A phenylalanine with a tyrosine nearby on the same strand marks this site on a bacterial T9SS type A sorting domain-containing protein. The binder is an antibody Fv, made of a heavy and a light variable domain. Nobody has measured binding here: every structure and effect is a computed prediction.

The target sequence: NDKESRLSVYPSFVDHEVNIKGIPQTDSPTKIYIFNSSGEVLYIKEVYDNKQITVDCSGFNAGVYFVKVVSGNISMSERFIKK

The starting antibody: VH: EVQLVESGGGLVQPGGSLRLSCAASGFPYDLAGMNWVRQAPGKGLEWVGEIKNYLVDYTTHYAESVKGRFTISRDDSKNSLYLQMNSLKTEDTAVYYCARIGLPPIGERGKFDHSSPWGQGTTVTVSS VL: DIVMTQTPLSLSVTPGQPASISCKSSQSLLADDQIIGLNWVLQKPGQSPQRLIYEVSNRDSGVPDRFSGSGSGTDFTLKISRVEAEDVGVYYCMQTRSNVTFGQGTKLEIK

Computed backbone of the complex, before any changes:
């Protein structure tokens, strides 16, 4: 999926919530990870039919975060900054 | 029950090699960052190195005292951590612990174990 | 490497009395994500190390509330309000801001 569609993560500078859009719909469950540059995972969710989700980041410390979405053989990544 | 069990320690001559293993159970091993820590006889704790999870490409870091001689690897399908020790020196004599030192994830799966487990240790003796 | 310096290196305490251990880092442990990676680890005689305190002041599960941590920047303290016989062992401060380093250890004994 890295060339035909892409994960959309917005806003780029997050106060409270980050929106994750463009989640692939496959026959496999989709796992969504949010983690920091050290690999510490702050959020894991398994979804089946969602094209998008909203994640409450109020408890996240300020910094750079990465979103990774895995569904079957499809893997997509994006990033955002928590204020 | 969260467990880490080291094995593979023994007596080896300077310049020799040894491979340690650590078997993990009771937690989501594939998401954990893993560490080796050693303790020379009568001395304090010394970090040897770490290997991060697959989300950050299993990135490794090493203490200067072992860099270039030791290699950390993991096999997530076997819940196993390894330490390959080459060009061993007498100052490498120690009890070697595997440990999960970093904090577990916080989030919607707030069921992650927050403990910081350490194994029982395995002894490496490097002697002529 | 961040150097961690503990004082005292040895402590002999009458049961029921308080104890205090100081840990100083060679540079600030405050990370860009505002986390202060200062932890306290206890190694009881004949046992593996076990973490007591993470992120300066948070007690791990099962750690009695007579243990408390405090500090900021480069100066940190572990306090035991009333020492009990089961508290004997070697206490290490441990920083996780960068490649992990430990203090020299403080041996706590009952007199």
């Amino acid at each position: 999926n890295d060339k035909e569609s892409r994960l959309s993560v917005y806003p780029s500078f997050v106060d409270h919530e980050v929106n994750i859009k463009g989640i692939p719909q496959t026959d496999s469950p989709t796992k969504i990870y949010i983690f920091n540059s050290s690999g510490e995972v702050l959020y894991i969710k398994e979804v089946y039919d969602n094209k998008q989700i909203t994640v409450d980041c109020s408890g996240f410390n300020a910094g750079v975060y990465f979103v990774k979405v895995v569904s079957g053989n499809i893997s997509m990544s994006e990033r955002f900054i928590k204020k | 029950e969260v467990q880490l069990v080291e094995s593979g320690g023994g007596l080896v001559q300077p310049g020799g090699s040894l491979r340690l293993s650590c078997a993990a159970s009771g937690f989501p091993y594939d998401l954990a960052g893993m560490n080796w820590v050693r303790q020379a006889p009568g001395k304090g704790l010394e970090w040897v190195g770490e290997i991060k999870n697959y989300l950050v490409d299993y990135t490794t870091h090493y203490a200067e005292s072992v860099k270039g001689r030791f290699t950390i690897s993991r096999d997530d399908s076997k819940n196993s951590l390894y330490l390959q020790m080459n060009s061993l020196k007498t100052e490498d004599t120690a009890v070697y612990y595997c440990a999960r030192i970093g904090l577990p994830p916080i989030g919607e799966r707030g069921k992650f174990d927050h403990s910081s487990p350490w194994g029982q240790g395995t002894t490496v003796t490097v002697s002529s | 490497d961040i150097v961690m310096t503990q004082t005292p290196l040895s402590l002999s305490v009458t049961p029921g009395q308080p104890a205090s251990i100081s840990c100083k880092s060679s540079q600030s442990l405050l990370a860009d994500d505002q986390i202060i990676g200062l932890n306290w680890v206890l190694q009881k005689p004949g046992q593996s190390p076990q973490r007591l305190i993470y992120e300066v002041s948070n007690r791990d599960s099962g750690v009695p509330d007579r243990f408390s941590g405090s500090g900021s920047g480069t100066d940190f303290t572990l306090k035991i309000s009333r020492v009990e016989a089961e508290d004997v062992g070697v206490y290490y401060c441990m920083q996780t801001r960068s490649n992990v380093t430990f203090g020299q250890g403080t041996k706590l004994e009952i007199k």

Residues are numbered sequentially along each chain, not by an antibody convention. Each mutant is built on, and compared with, the best design so far, called the parent sequence.

## Heavy Val56Pro

What's the likely effect of heavy Val56Pro? Likely a loss in binding. This CDR-H2 valine rests against the target's Phe35 and the adjoining loop residues Ser38 and Gly39. With proline, the antibody has no reliably predicted position on the target. Proline restricts the backbone and lacks an amide hydrogen, so it may distort CDR-H2. Valine stays.

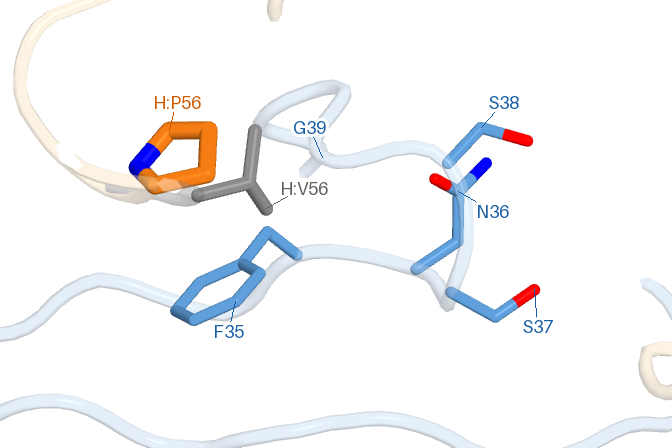
Heavy Val56Pro beside target Phe35 through Gly39, with the old side chain in gray, the new one in orange and target residues in blue. These views use one predicted model apiece and draw its polar contacts as dashes; the text counts only contacts that most of the models share.

## Heavy Lys52Gln

Does heavy Lys52Gln bring stronger binding than the parent sequence? No, predicted binding weakens. Lys52, also in CDR-H2, donates a hydrogen bond to the backbone of target Ser38. Glutamine can donate one too, but it is shorter and uncharged, which may be why this mutant finds no convincing pose.

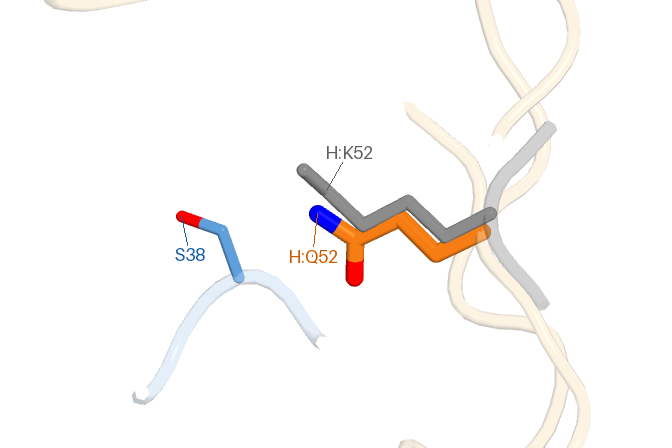
Heavy Lys52Gln beside target Ser38.

## Light Asp32Trp

Is light Asp32Trp positive, negative or null for affinity? Negative, most likely. This CDR-L1 aspartate only grazes target Ala62, yet with tryptophan the modelled complex becomes uncertain. So faint a contact does not explain the loss, though a bulky ring may fit poorly where a small, charged group sits.

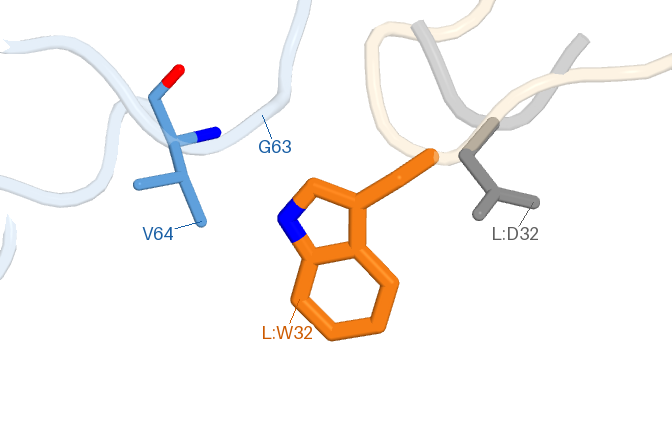
Light Asp32Trp near target Gly63 and Val64.

## Heavy Lys52Thr

Is the heavy Lys52Thr mutant a tighter or a looser binder than the parent sequence? Looser, by prediction. No dependable binding geometry emerges. Threonine's hydroxyl sits close to its own backbone and probably cannot span the gap that lysine crosses to target Ser38.

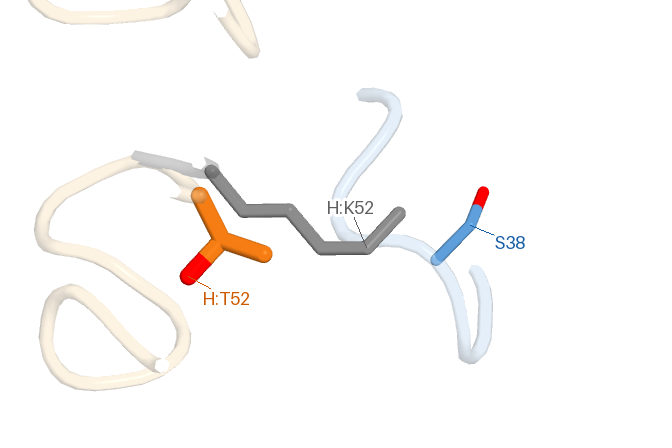
Heavy Lys52Thr beside target Ser38.

## Heavy Pro105Thr

Does binding rise after heavy Pro105Thr? No, it is expected to stay flat. Proline in CDR-H3 leans on target Val41, and the similarly sized threonine does the same. That contact apparently does not need the ring, but with nothing gained, proline stays.

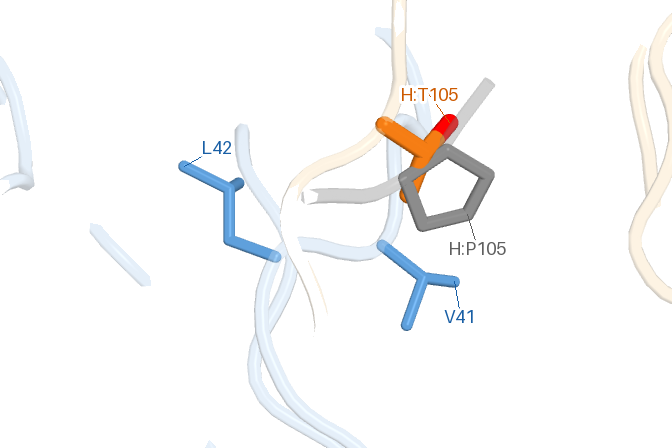
Heavy Pro105Thr with target Val41 and Leu42.

## Heavy Lys52His

What is heavy Lys52His likely to do? Likely weaken binding. The parent's hydrogen bond to target Ser38 gives way to an uncertain pose. Like glutamine and threonine, histidine is shorter than lysine, and it is mostly uncharged at neutral pH. Together, these mutants suggest that reach, charge or both matter here.

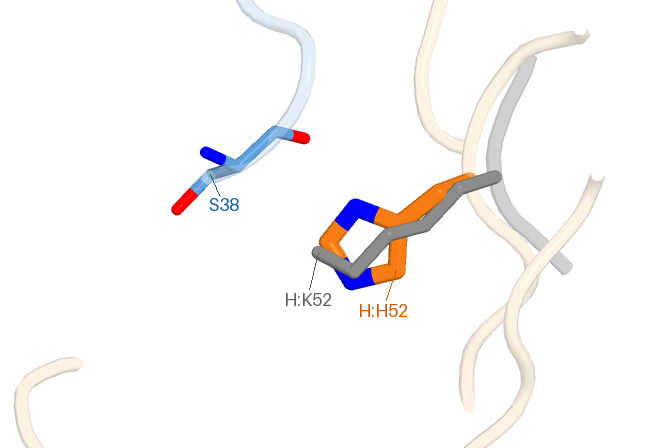
Heavy Lys52His beside target Ser38.

## Heavy Glu108Leu

Does heavy Glu108Leu strengthen binding? No, predicted binding roughly matches the parent sequence. The CDR-H3 glutamate lies against target Tyr43, hydrogen-bonds to it and forms a salt bridge with target Lys45. Leucine instead meets the target's Val41 and Leu42. Hydrophobic contact seems to make up for the lost polar bonds and no more, so glutamate remains.

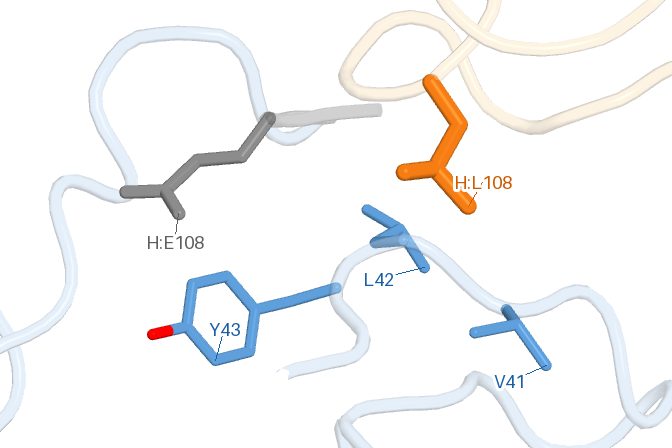
Heavy Glu108Leu with target Val41, Leu42 and Tyr43, the old binder overlaid on the new pose.

## Heavy Leu55Met

How does heavy Leu55Met rate for affinity? Negative, most likely. Leu55 in CDR-H2 nestles against the target's aromatic pair, Tyr33 and Phe35, whereas the mutant cannot be placed with confidence. Methionine is also hydrophobic, but it is unbranched and more flexible, so leucine's shape may be what counts.

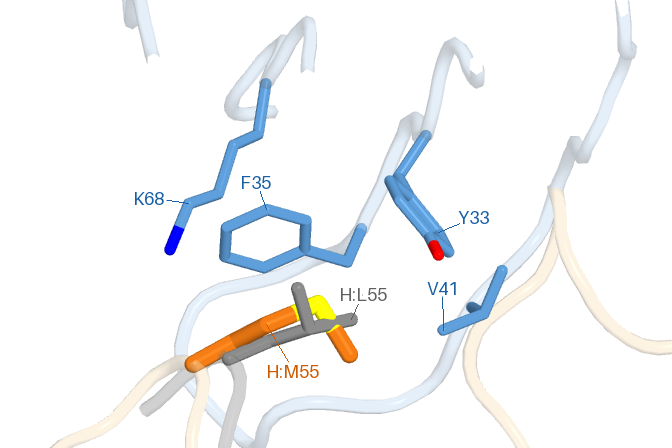
Heavy Leu55Met overlaid on the earlier design's pose, with target Tyr33, Phe35, Val41 and Lys68.

## Heavy Leu103Arg

Does heavy Leu103Arg make a tighter or a looser binder? Tighter, as modelled. The CDR-H3 leucine hardly reaches Glu40 in the target's loop and offers nothing to its charge. Arginine lies against that glutamate and forms a salt bridge with it, a plausible source of the gain. The mutation joins the parent sequence.

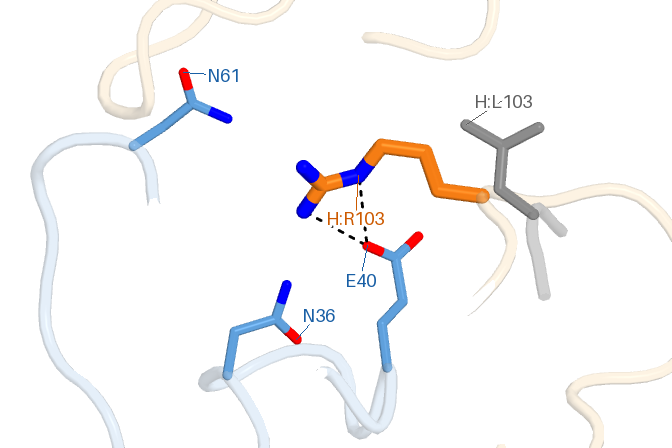
Heavy Leu103Arg with target Asn36, Glu40 and Asn61.

## Heavy Pro105Val

Does binding go up with heavy Pro105Val? No, computed binding stays about level. In the updated parent, proline only brushes target Val41, and valine makes no lasting contact with the target. There seems to be little to lose here, and proline is retained.

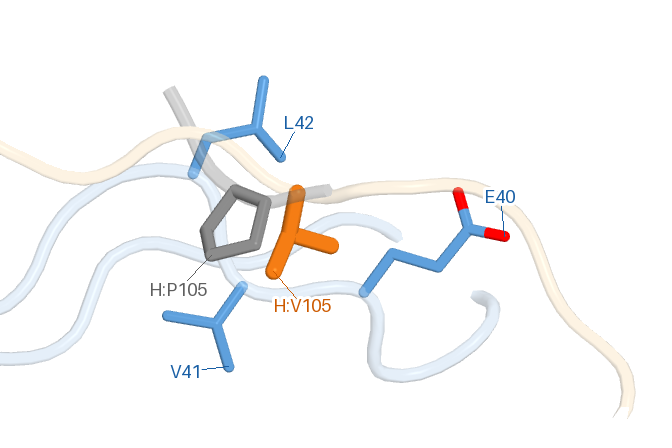
Heavy Pro105Val near target Glu40, Val41 and Leu42.

## Light Ala31Arg

What should we expect from light Ala31Arg? Likely a gain in binding. Alanine in CDR-L1 has no consistent target contact, while arginine reaches target Glu40 to make a salt bridge. Heavy Arg103 loses its own bridge to that residue, and light Asp33 now sits near it, like charge facing like. The glutamate thus changes partners, and the contacts only partly explain the net benefit. Both arginines are carried forward.

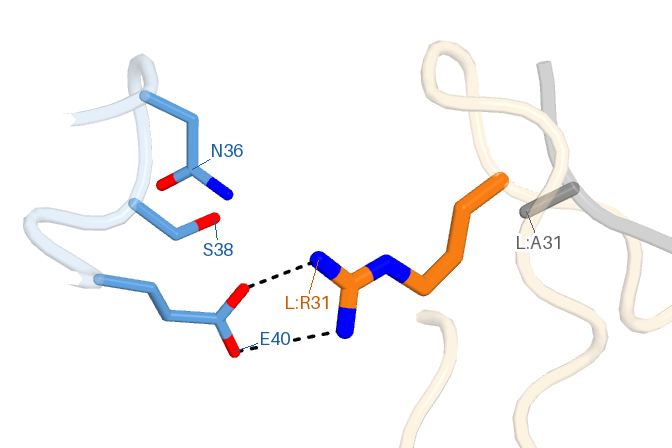
Light Ala31Arg with target Asn36, Ser38 and Glu40.

## Heavy Gly102Ala

Does heavy Gly102Ala improve on the parent sequence? No, binding is predicted to weaken. This CDR-H3 glycine skims target Glu40, and alanine holds no stable contact. Heavy Arg103 regains its bridge to target Glu40 and heavy Glu108 settles against target Tyr43, so the contacts do not account for the loss. The loop may need glycine's backbone freedom, and glycine stays.

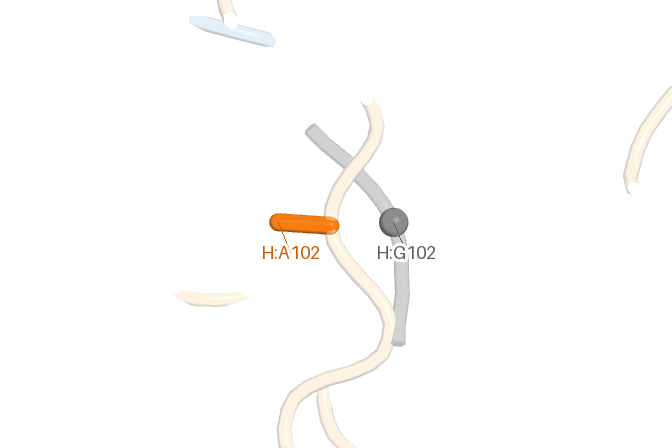
Heavy Gly102Ala, with no target residue close enough to draw.

## Heavy Tyr54Trp

Is heavy Tyr54Trp positive, negative or null for affinity? Positive, most likely, and by a large margin. Tyrosine in CDR-H2 hydrogen-bonds to target Tyr33. Tryptophan trades that bond for packing across the target's Tyr33, Lys68 and Val70, and heavy Leu55 now touches Lys68 as well. The larger ring probably covers this strand surface better, since even lysine offers a nonpolar stem. The mutation enters the parent sequence.

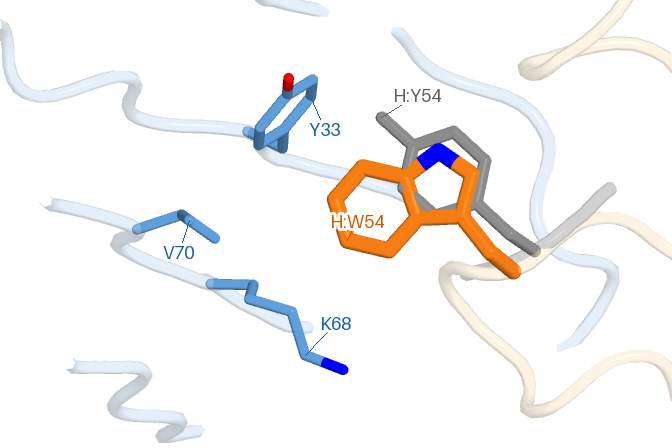
Heavy Tyr54Trp with target Tyr33, Lys68 and Val70.

## Heavy Asn53Tyr

Is the heavy Asn53Tyr mutant tighter or looser than the parent sequence? Far looser, by prediction. Both residues hydrogen-bond to the backbone of target Gly39, and tyrosine adds packing against target Gly39 and Val41. Heavy Arg103 also recovers its salt bridge, and light Arg31 gains a hydrogen bond to target Ser38. However, heavy Val56 loses its hold on target Ser38 and Gly39. The ring may crowd valine off that loop, though the contacts alone hardly explain so large a drop. Asparagine stays.

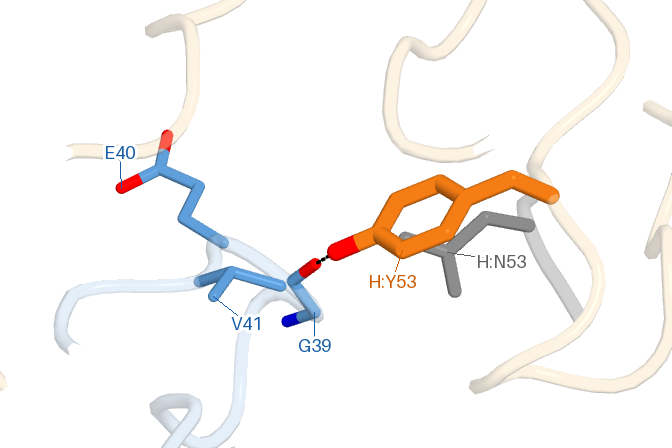
Heavy Asn53Tyr with target Gly39, Glu40 and Val41.

## Light Gln34Gly

Does binding rise after light Gln34Gly? No, it is predicted to stay flat. The CDR-L1 glutamine rests on target Ala62, while glycine makes a backbone-to-backbone hydrogen bond with the same residue. The exchange looks even, and glutamine is kept.

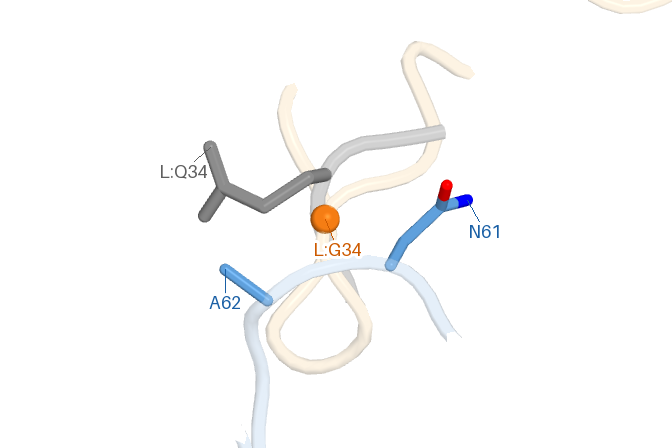
Light Gln34Gly with target Asn61 and Ala62.

## What the target wants

The best design carries heavy Tyr54Trp/Leu103Arg and light Ala31Arg. It has a confidently modelled interface and is predicted to bind far better than the starting antibody.

Its sequence: VH: EVQLVESGGGLVQPGGSLRLSCAASGFPYDLAGMNWVRQAPGKGLEWVGEIKNWLVDYTTHYAESVKGRFTISRDDSKNSLYLQMNSLKTEDTAVYYCARIGRPPIGERGKFDHSSPWGQGTTVTVSS VL: DIVMTQTPLSLSVTPGQPASISCKSSQSLLRDDQIIGLNWVLQKPGQSPQRLIYEVSNRDSGVPDRFSGSGSGTDFTLKISRVEAEDVGVYYCMQTRSNVTFGQGTKLEIK

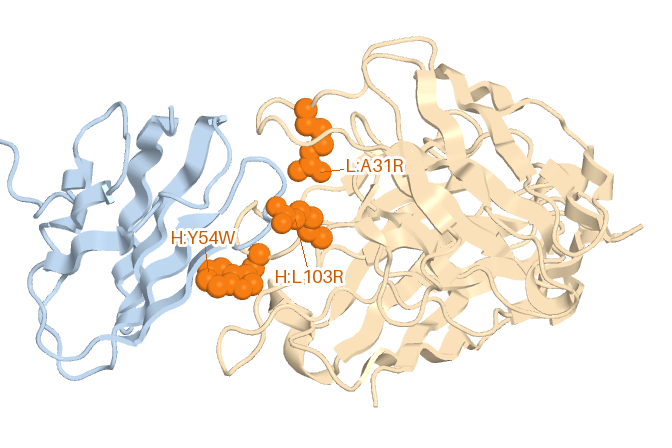
The whole final complex, with the target in pale blue, the binder in pale orange and side chains that differ from the start as orange spheres.

The predictions favor broad hydrophobic coverage of the target's Tyr33, Phe35, Lys68 and Val70, supplied by a large aromatic at heavy Trp54 and branched side chains at heavy Leu55 and Val56. They also favor positive charge around target Glu40, where light Arg31 makes the salt bridge and heavy Arg103 contributes packing and a backbone hydrogen bond.

Beside the target's Ser38 and Gly39, they prefer a compact hydrogen-bonding asparagine at heavy 53 and lysine at heavy 52, although the lysine's original bond is not among the final contacts. Heavy 105, heavy 108 and light 34 tolerate the replacements tried without benefiting. The changes to avoid, on these predictions, are bulky rings at heavy 53 or light 32, shorter neutral residues at heavy 52, methionine at heavy 55, proline at heavy 56, and even an added methyl group at heavy Gly102.